# Shaping a Minibinder Against a YbjN Domain-Containing Protein

A phenylalanine on one of its helices is the most distinctive residue of this site on a YbjN domain-containing protein from Bacillota. Other hydrophobic side chains lie beside it, bordered by loops bearing lysines and acidic residues. The starting minibinder, 65 residues long, addressed this surface with two helices.

Target sequence: MGRNYNQEIAMCIKNFLEKDEWQFDFEEDKGVFHFGLTLHNKIKSLEYHIVVREYDYTSYGVIPISADECKAEMAEFLTRTNYGLNNGNFELDYRDGEIRYKCFVNCDGVMPGEQIVKDSIYLPAMVVRHYADGILAVIFGMKTPEQAVKDCEEAE

Starting binder: MKQFDTYEAYAAYYQQQLVLLRREYKPKIDAASGDESVEALIDEFMNKVMPLKNEMDAIYEAQFK

Modelled complex:
């Protein structure tokens, strides 16, 4: 009744979350998973929304900080960061400054395996952990976007 | 508990609350002397974000689940 998504894809995700012992909500009518993760870095948490469609799904990790009053600087930081990312990317909503990490998973012709599902959930947390100091530095105008990216990438 | 007619109204309110919290801390951070004071203010900022997030999560659970 409002299920306009592939329930088999949703089951793959649900099975992983249960096996990996996540606590989550699933909105059956919309095909959306919602859950949080405590991070052990300055950002402190990531809020997940996983949106299932007929042939794919997208995992979003939303950062609990708004860039609405520093969008230009944040856009430059995220653009510089995204250039070097192999899987997924940051997005900035110019309407309200929301920052999220997006992992798209194509499931057309094959259901996602356990490792694919895991990666789409773990990668947002790993990338956010890596760039957390830079995001905060840009939010508060402590570094230029270019310097913030360099500092995050040199700390590896 | 604050009520929202739509998810869009909920999301806009949440983002606005995050904007207001940053507005509170930006001038404190600008005025701070030394790296240790700045780091403490950032930690204090994020420690205020977490109760806001918990409140917004409870609203989501009650109204949009």
């Amino acid at each position: 009744m409002g299920r306009n998504y592939n329930q088999e894809i949703a089951m793959c995700i649900k099975n992983f979350l249960e096996k990996d012992e996540w606590q989550f909500d699933f909105e059956e009518d919309k095909g959306v998973f919602h859950f949080g993760l405590t991070l052990h870095n300055k950002i402190k948490s990531l809020e997940y929304h996983i949106v299932v469609r007929e042939y794919d799904y997208t995992s979003y990790g939303v950062i609990p900080i708004s860039a609405d009053e520093c969008k230009a600087e944040m856009a430059e930081f995220l653009t510089r960061t995204n250039y070097g990312l192999n899987n997924g990317n940051f997005e900035l909503d110019y309407r309200d400054g929301e920052i999220r990490y997006k992992c798209f998973v194509n499931c057309d012709g094959v259901m996602p395996g356990e490792q694919i599902v895991k990666d789409s959930i773990y990668l947002p947390a790993m990338v956010v952990r890596h760039y957390a100091d830079g995001i905060l530095a840009v939010i508060f105008g402590m570094k230029t976007p270019e310097q913030a990216v360099k500092d995050c990438e040199e700390a590896e | 508990m604050k009520q929202f007619d739509t998810y869009e109204a909920y999301a806009a309110y949440y983002q606005q609350q995050l904007v207001l919290l940053r507005r509170e801390y930006k001038p404190k951070i600008d005025a701070a002397s030394g790296d240790e004071s700045v780091e403490a203010l950032i930690d204090e900022f994020m420690n205020k974000v977490m109760p806001l997030k918990n409140e917004m999560d409870a609203i989501y659970e009650a109204q949009f689940k």

Every structure and every effect on binding described here was computed, and none was measured. Each design was made from, and compared with, the incumbent, meaning the best design up to that point. Substitutions always refer to the binder.

## 1. L18T and M46D

On the matter of L18T with M46D, predicted binding suffered badly. L18, on the first helix, had rested against target P64, while M46, on the second, had lain against target I43, K44 and I65. The variant could not be placed reliably, so its contacts were unknown. Shorter, polar side chains plausibly removed hydrophobic cover, and burying aspartate is costly, but neither substitution could be blamed alone. Both were dropped.

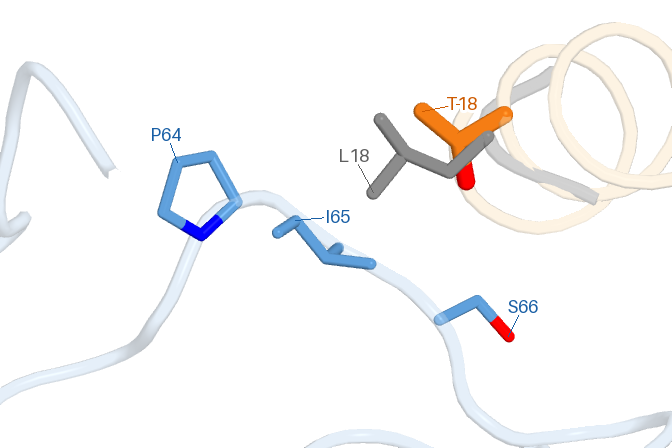
L18T near target P64, I65 and S66, with the variant laid onto the earlier design's pose; close-ups show the old side chain in gray, the new in orange and target residues in blue. Here and below, any dashes link polar atoms that lie close in one sampled model; the text counts only contacts that most of the models share.

## 2. V19I

With V19I, the binder's modelled hold on the target was essentially unchanged. Valine, on the first helix, had touched target E69, whereas isoleucine touched neighbouring D68. An extra methylene probably had little to offer an acidic loop, and valine stayed.

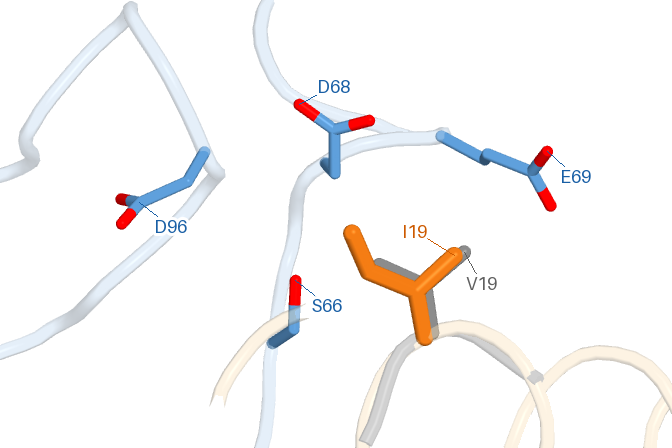
V19I with target S66, D68, E69 and D96.

## 3. R22Y

The R22Y variant's computed affinity declined relative to the incumbent. Arginine, on the first helix, had formed a salt bridge with target E69, hydrogen-bonded to the backbone of target I139 and leaned on I139 and F140. Tyrosine still reached these residues and kept the backbone bond, but a neutral ring cannot form a salt bridge. Binder Y25 also lost target F140, and binder M50 lost target S45. The missing charge or the stiffer shape may have been responsible. Arginine was retained.

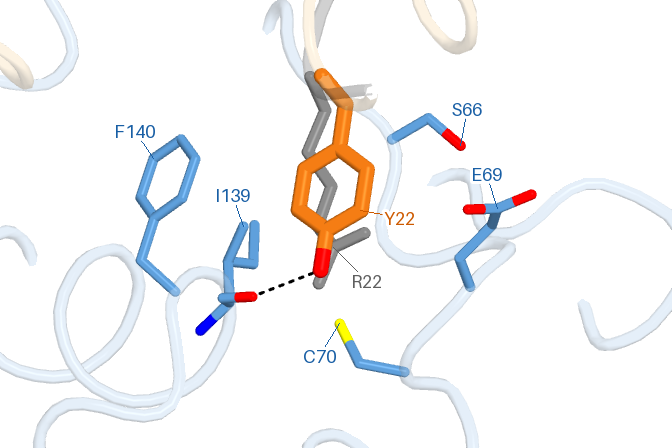
R22Y with target E69, I139 and F140 among the surrounding residues.

## 4. N47Q

The N47Q design was predicted to come out level with the incumbent. On the second helix, both asparagine and the longer glutamine only grazed target K44. Exchanging amides at the fringe apparently mattered little, and the substitution was not kept.

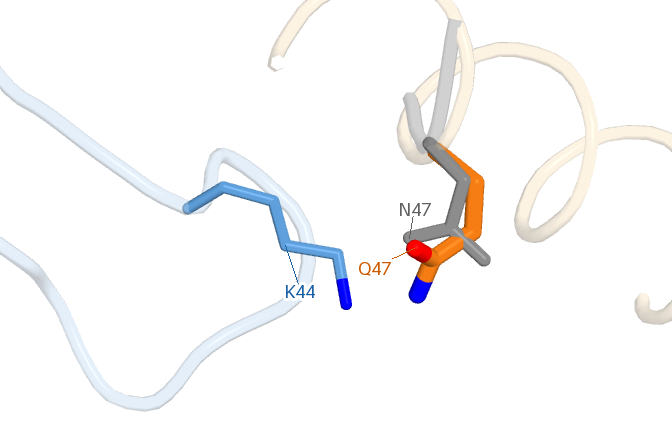
N47Q beside target K44.

## 5. Q15H

After Q15H, predicted binding improved. Glutamine, on the first helix, had lain against target D96 and E98. Histidine gave up E98 but hydrogen-bonded to D96, a natural partner for an imidazole donor. Elsewhere, binder V49 gained contact with target I65, while binder K53 lost target S45. The benefit could have come from the local bond or from slightly different seating of the binder. This design became the incumbent.

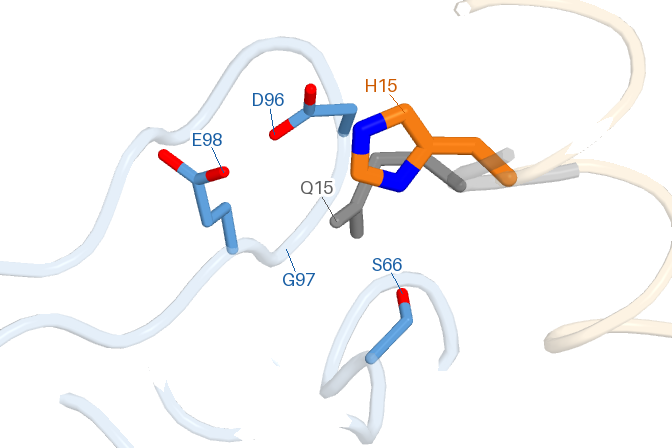
Q15H with target S66, D96, G97 and E98.

## 6. R22P

Modelled binding by the R22P variant trailed that of the incumbent. Proline only brushed target S66, I139 and F140, without arginine's salt bridge or backbone hydrogen bond. Binder M50 and K53 gained target P64, but other contacts vanished, including K53's salt bridge to target E47.

Proline also lacks the backbone NH needed within a helix. Together with the tyrosine result, this suggested that a long, flexible, positive side chain suited the position. Arginine stayed.

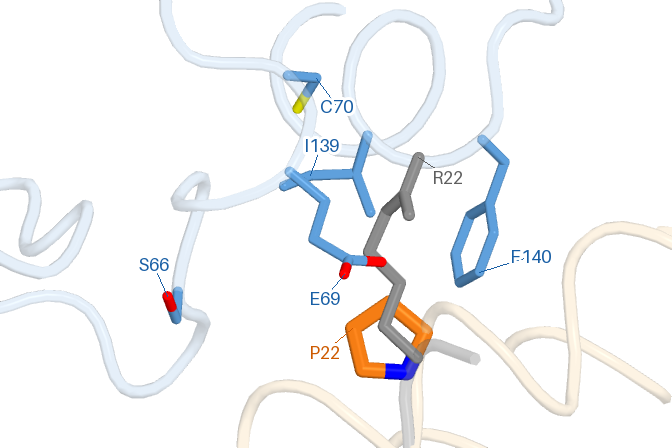
R22P with target S66, E69, C70, I139 and F140.

## 7. V19K and M46L

For V19K combined with M46L, predicted binding suffered greatly. Lysine kept valine's contact with target E69 and added a salt bridge to D68. Leucine touched target K42, K44 and L136, but lost methionine's contacts with I43 and I65. Binder V49 also let go of target I65, while binder H15 gained target E98.

Branched leucine may have fitted less well than slender methionine, although the lysine could also have been at fault. A new salt bridge was evidently no guarantee of a better design, and both substitutions were discarded.

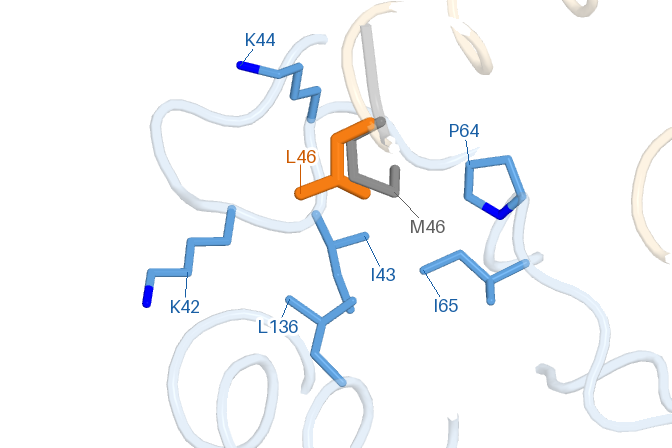
M46L with target K42, I43, K44, P64, I65 and L136.

## 8. P27A and P51E

With P27A and P51E together, the computed hold on the target tightened. Neither position, one in each helix, made lasting contact with the target before or after. The changes appeared elsewhere: binder I42 gained target F140, and binder M46 gained target L136. Binder R22 ceased to lean on target I139 and F140, and binder Y60 lost a hydrogen bond to target E27.

Alanine and glutamate both favor helices, so replacing the prolines may have let the helices settle better against the hydrophobic patch. Their separate contributions were unknown. Both were carried forward with Q15H in the new incumbent.

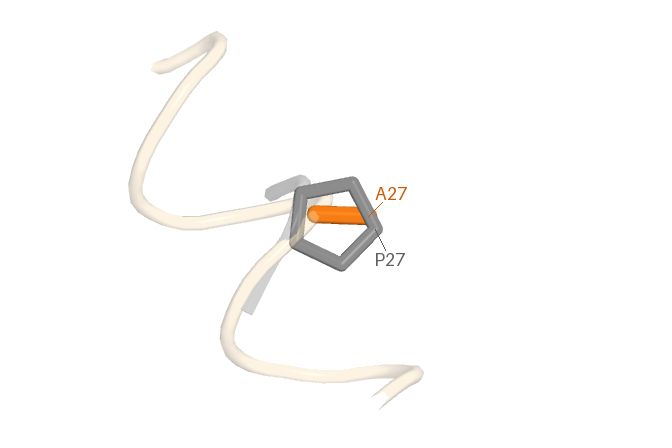
P27A, with no target residue close enough to be drawn.

## 9. K26L

In silico, the K26L variant's predicted affinity was on par with the incumbent. Lysine and leucine both rested on target F140 from the first helix, suggesting that lysine's hydrocarbon stem already did the job. Binder R22 gained target C70 and I139, while binder R23 lost a contact with target E69. Lysine was kept.

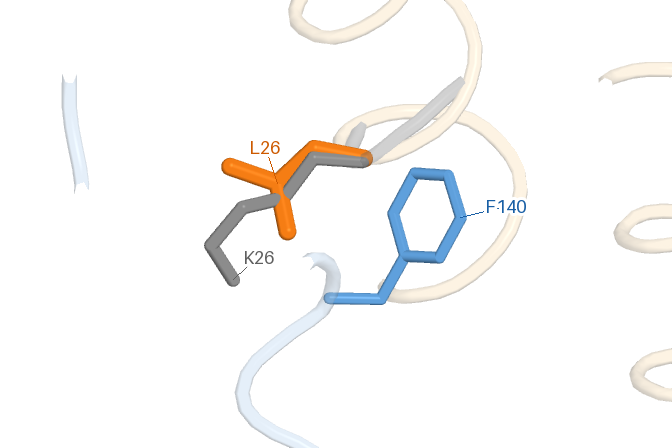
K26L beside target F140.

## 10. Y25W

Y25W was expected to finish level with the incumbent. Tyrosine and tryptophan each lay against target F140 from the first helix. The larger ring found no additional partner, which may explain the lack of gain, and tyrosine remained.

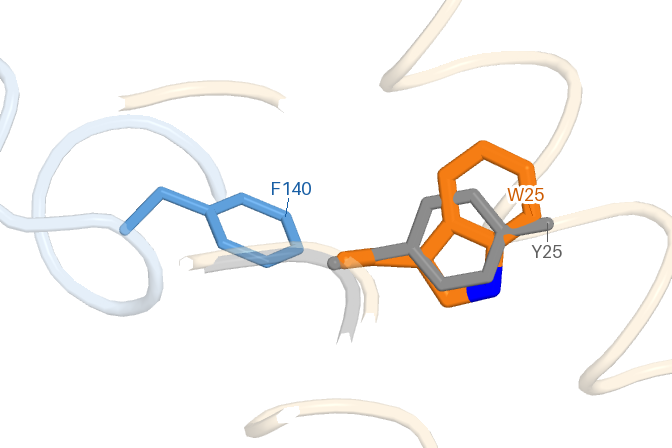
Y25W beside target F140.

## 11. H15L

Computed binding after H15L was about the same. In the incumbent, histidine by then hydrogen-bonded to target D68 and to the backbone of target D96. Leucine touched both residues without those bonds. Binder R22 regained target I139, and binder R23 lost a contact with target E69. The hydrogen bonds thus seemed dispensable on this background, perhaps because water competes for such partners. Histidine stayed.

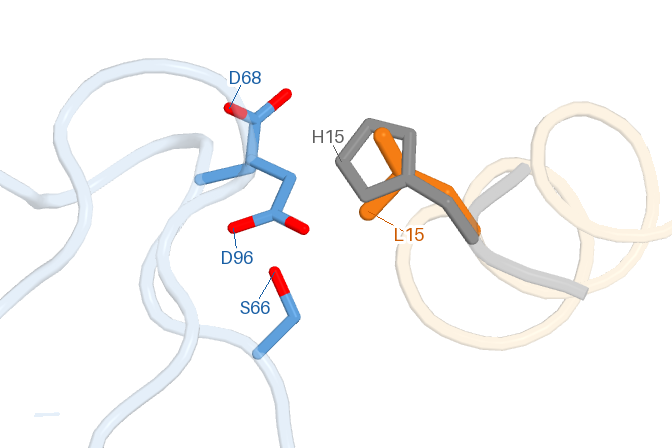
H15L with target S66, D68 and D96.

## 12. V49Y

Predicted binding by the V49Y variant fell far behind that of the incumbent. Valine, on the second helix, had nestled against target P64 and I65. Tyrosine kept both contacts and added a hydrogen bond to the backbone of P64, but binder H15 lost contacts with target D68 and D96, including its bond to the D96 backbone. The bulky ring probably acted as a wedge, lifting another part of the binder away. It was rejected.

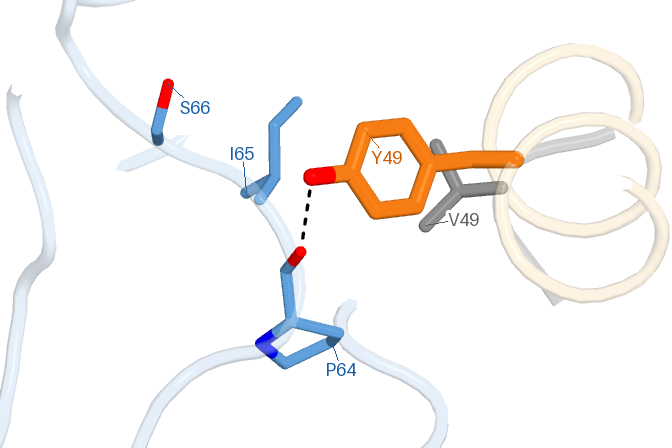
V49Y with target P64, I65 and S66.

## 13. N47W

As for N47W, modelled binding was largely unaffected. Tryptophan lay against target K44, which asparagine had only skimmed. Aromatic rings can pair well with lysine, but this fuller contact brought no evident benefit. As with glutamine, the position appeared tolerant, and asparagine stayed.

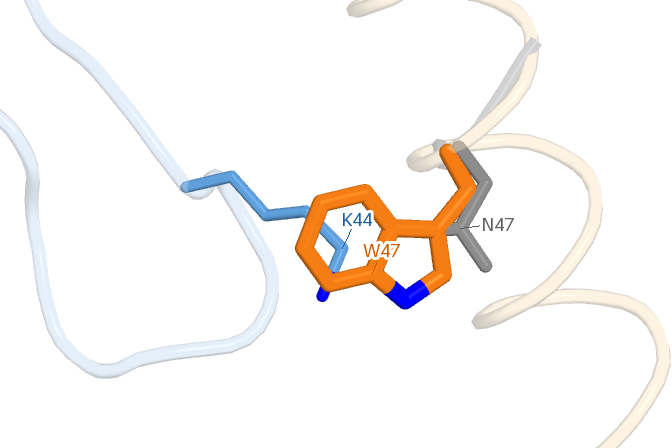
N47W beside target K44.

## 14. H15Q

With H15Q, which restored the original residue, the predicted hold was essentially unchanged. Glutamine kept the bond to the backbone of target D96 and hydrogen-bonded to target S66 in place of D68. Histidine's earlier advantage may therefore have depended on the background that still contained both prolines, though the contacts did not settle why. The incumbent kept histidine.

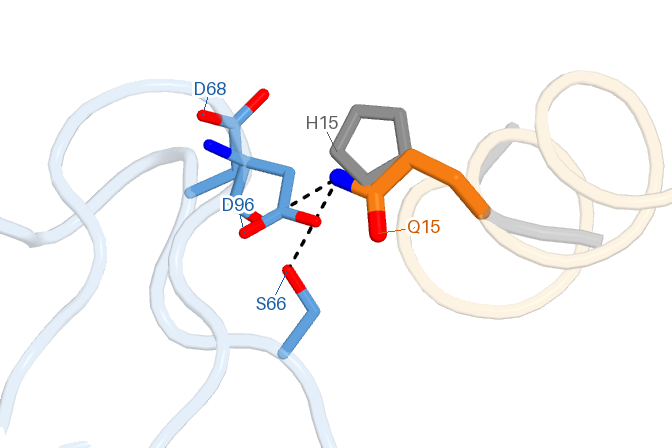
H15Q with target S66, D68 and D96.

## 15. K26Y and E39Q

The computed affinity of the variant carrying K26Y and E39Q declined sharply relative to the incumbent. K26 had rested on target F140, and E39, on the second helix, had formed a salt bridge with target K42. No dependable arrangement of the complex emerged. Glutamine would forfeit the charge pairing, and tyrosine might crowd a spot that had accepted leucine, but these effects could not be separated. Neither substitution was kept.

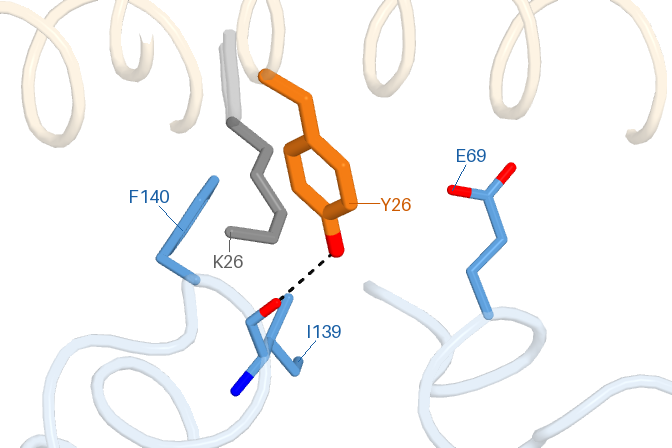
K26Y with target E69, I139 and F140.

## 16. I29V

I29V was predicted to rank alongside the incumbent. Isoleucine, on the first helix, had reached target F140 and M142, whereas the shorter valine reached only F140. The M142 contact appeared expendable, perhaps because binder V38 and I42 also covered that residue. Isoleucine remained.

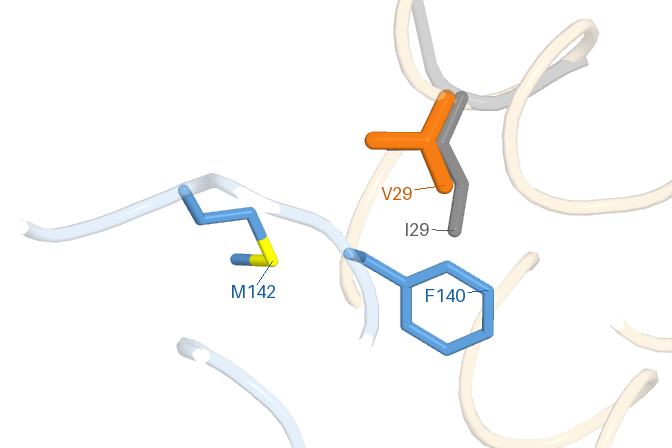
I29V with target F140 and M142.

## 17. Q17E

Modelled binding after Q17E showed no real change. Neither side chain engaged the target steadily from this spot on the first helix, so the added charge presumably faced solvent. The substitution was not adopted.

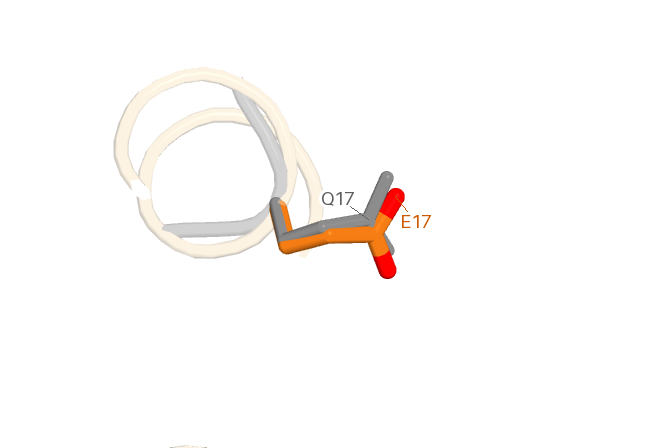
Q17E, with no target residue near enough to be drawn.

## What the target wants from a binder

The best design was the eighth, carrying Q15H, P27A and P51E. Its predicted binding was far better than that of the starting design, and its interface was modelled with confidence.

Final binder: MKQFDTYEAYAAYYHQQLVLLRREYKAKIDAASGDESVEALIDEFMNKVMELKNEMDAIYEAQFK

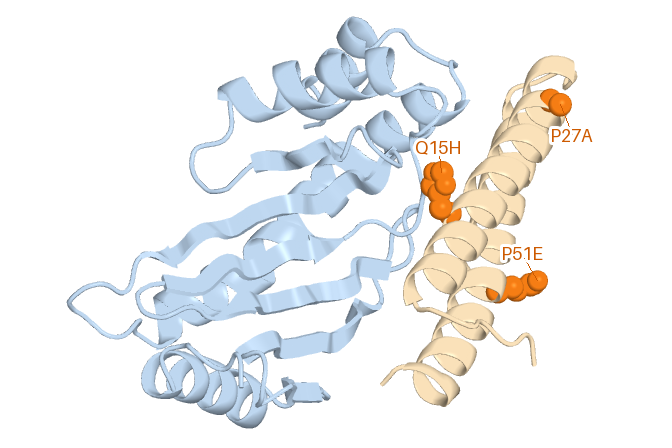
The whole final complex, with the target in pale blue, the binder in pale orange and the side chains that differ from the start as orange spheres.

The predictions favored hydrophobic cover over target L136, F140 and M142, supplied by binder Y25, K26, I29, V38, I42, F45 and M46. Tryptophan at 25, leucine at 26 and valine at 29 were each tolerated. Against target P64 and I65, they favored compact valine at binder position 49. Methionine at 46 looked worth preserving, although it was only ever replaced alongside another residue.

Around this core, binder R23, E39, D43 and K53 paired with opposite charges on target E69, K42, K44 and E47, respectively, though none was tested alone. Arginine was preferred at binder position 22, where the final model showed its bond to the target I139 backbone but no longer its salt bridge. Binder positions 15, 17 and 47 were permissive on the final background.

The predictions argued against tyrosine or proline at 22, a bulky ring at 49, and the paired substitutions tried at 18 and 46, 19 and 46, and 26 and 39. They favored helix-forming residues in place of the prolines at 27 and 51, taken together, and did not reward an added contact that came at the expense of the wider fit.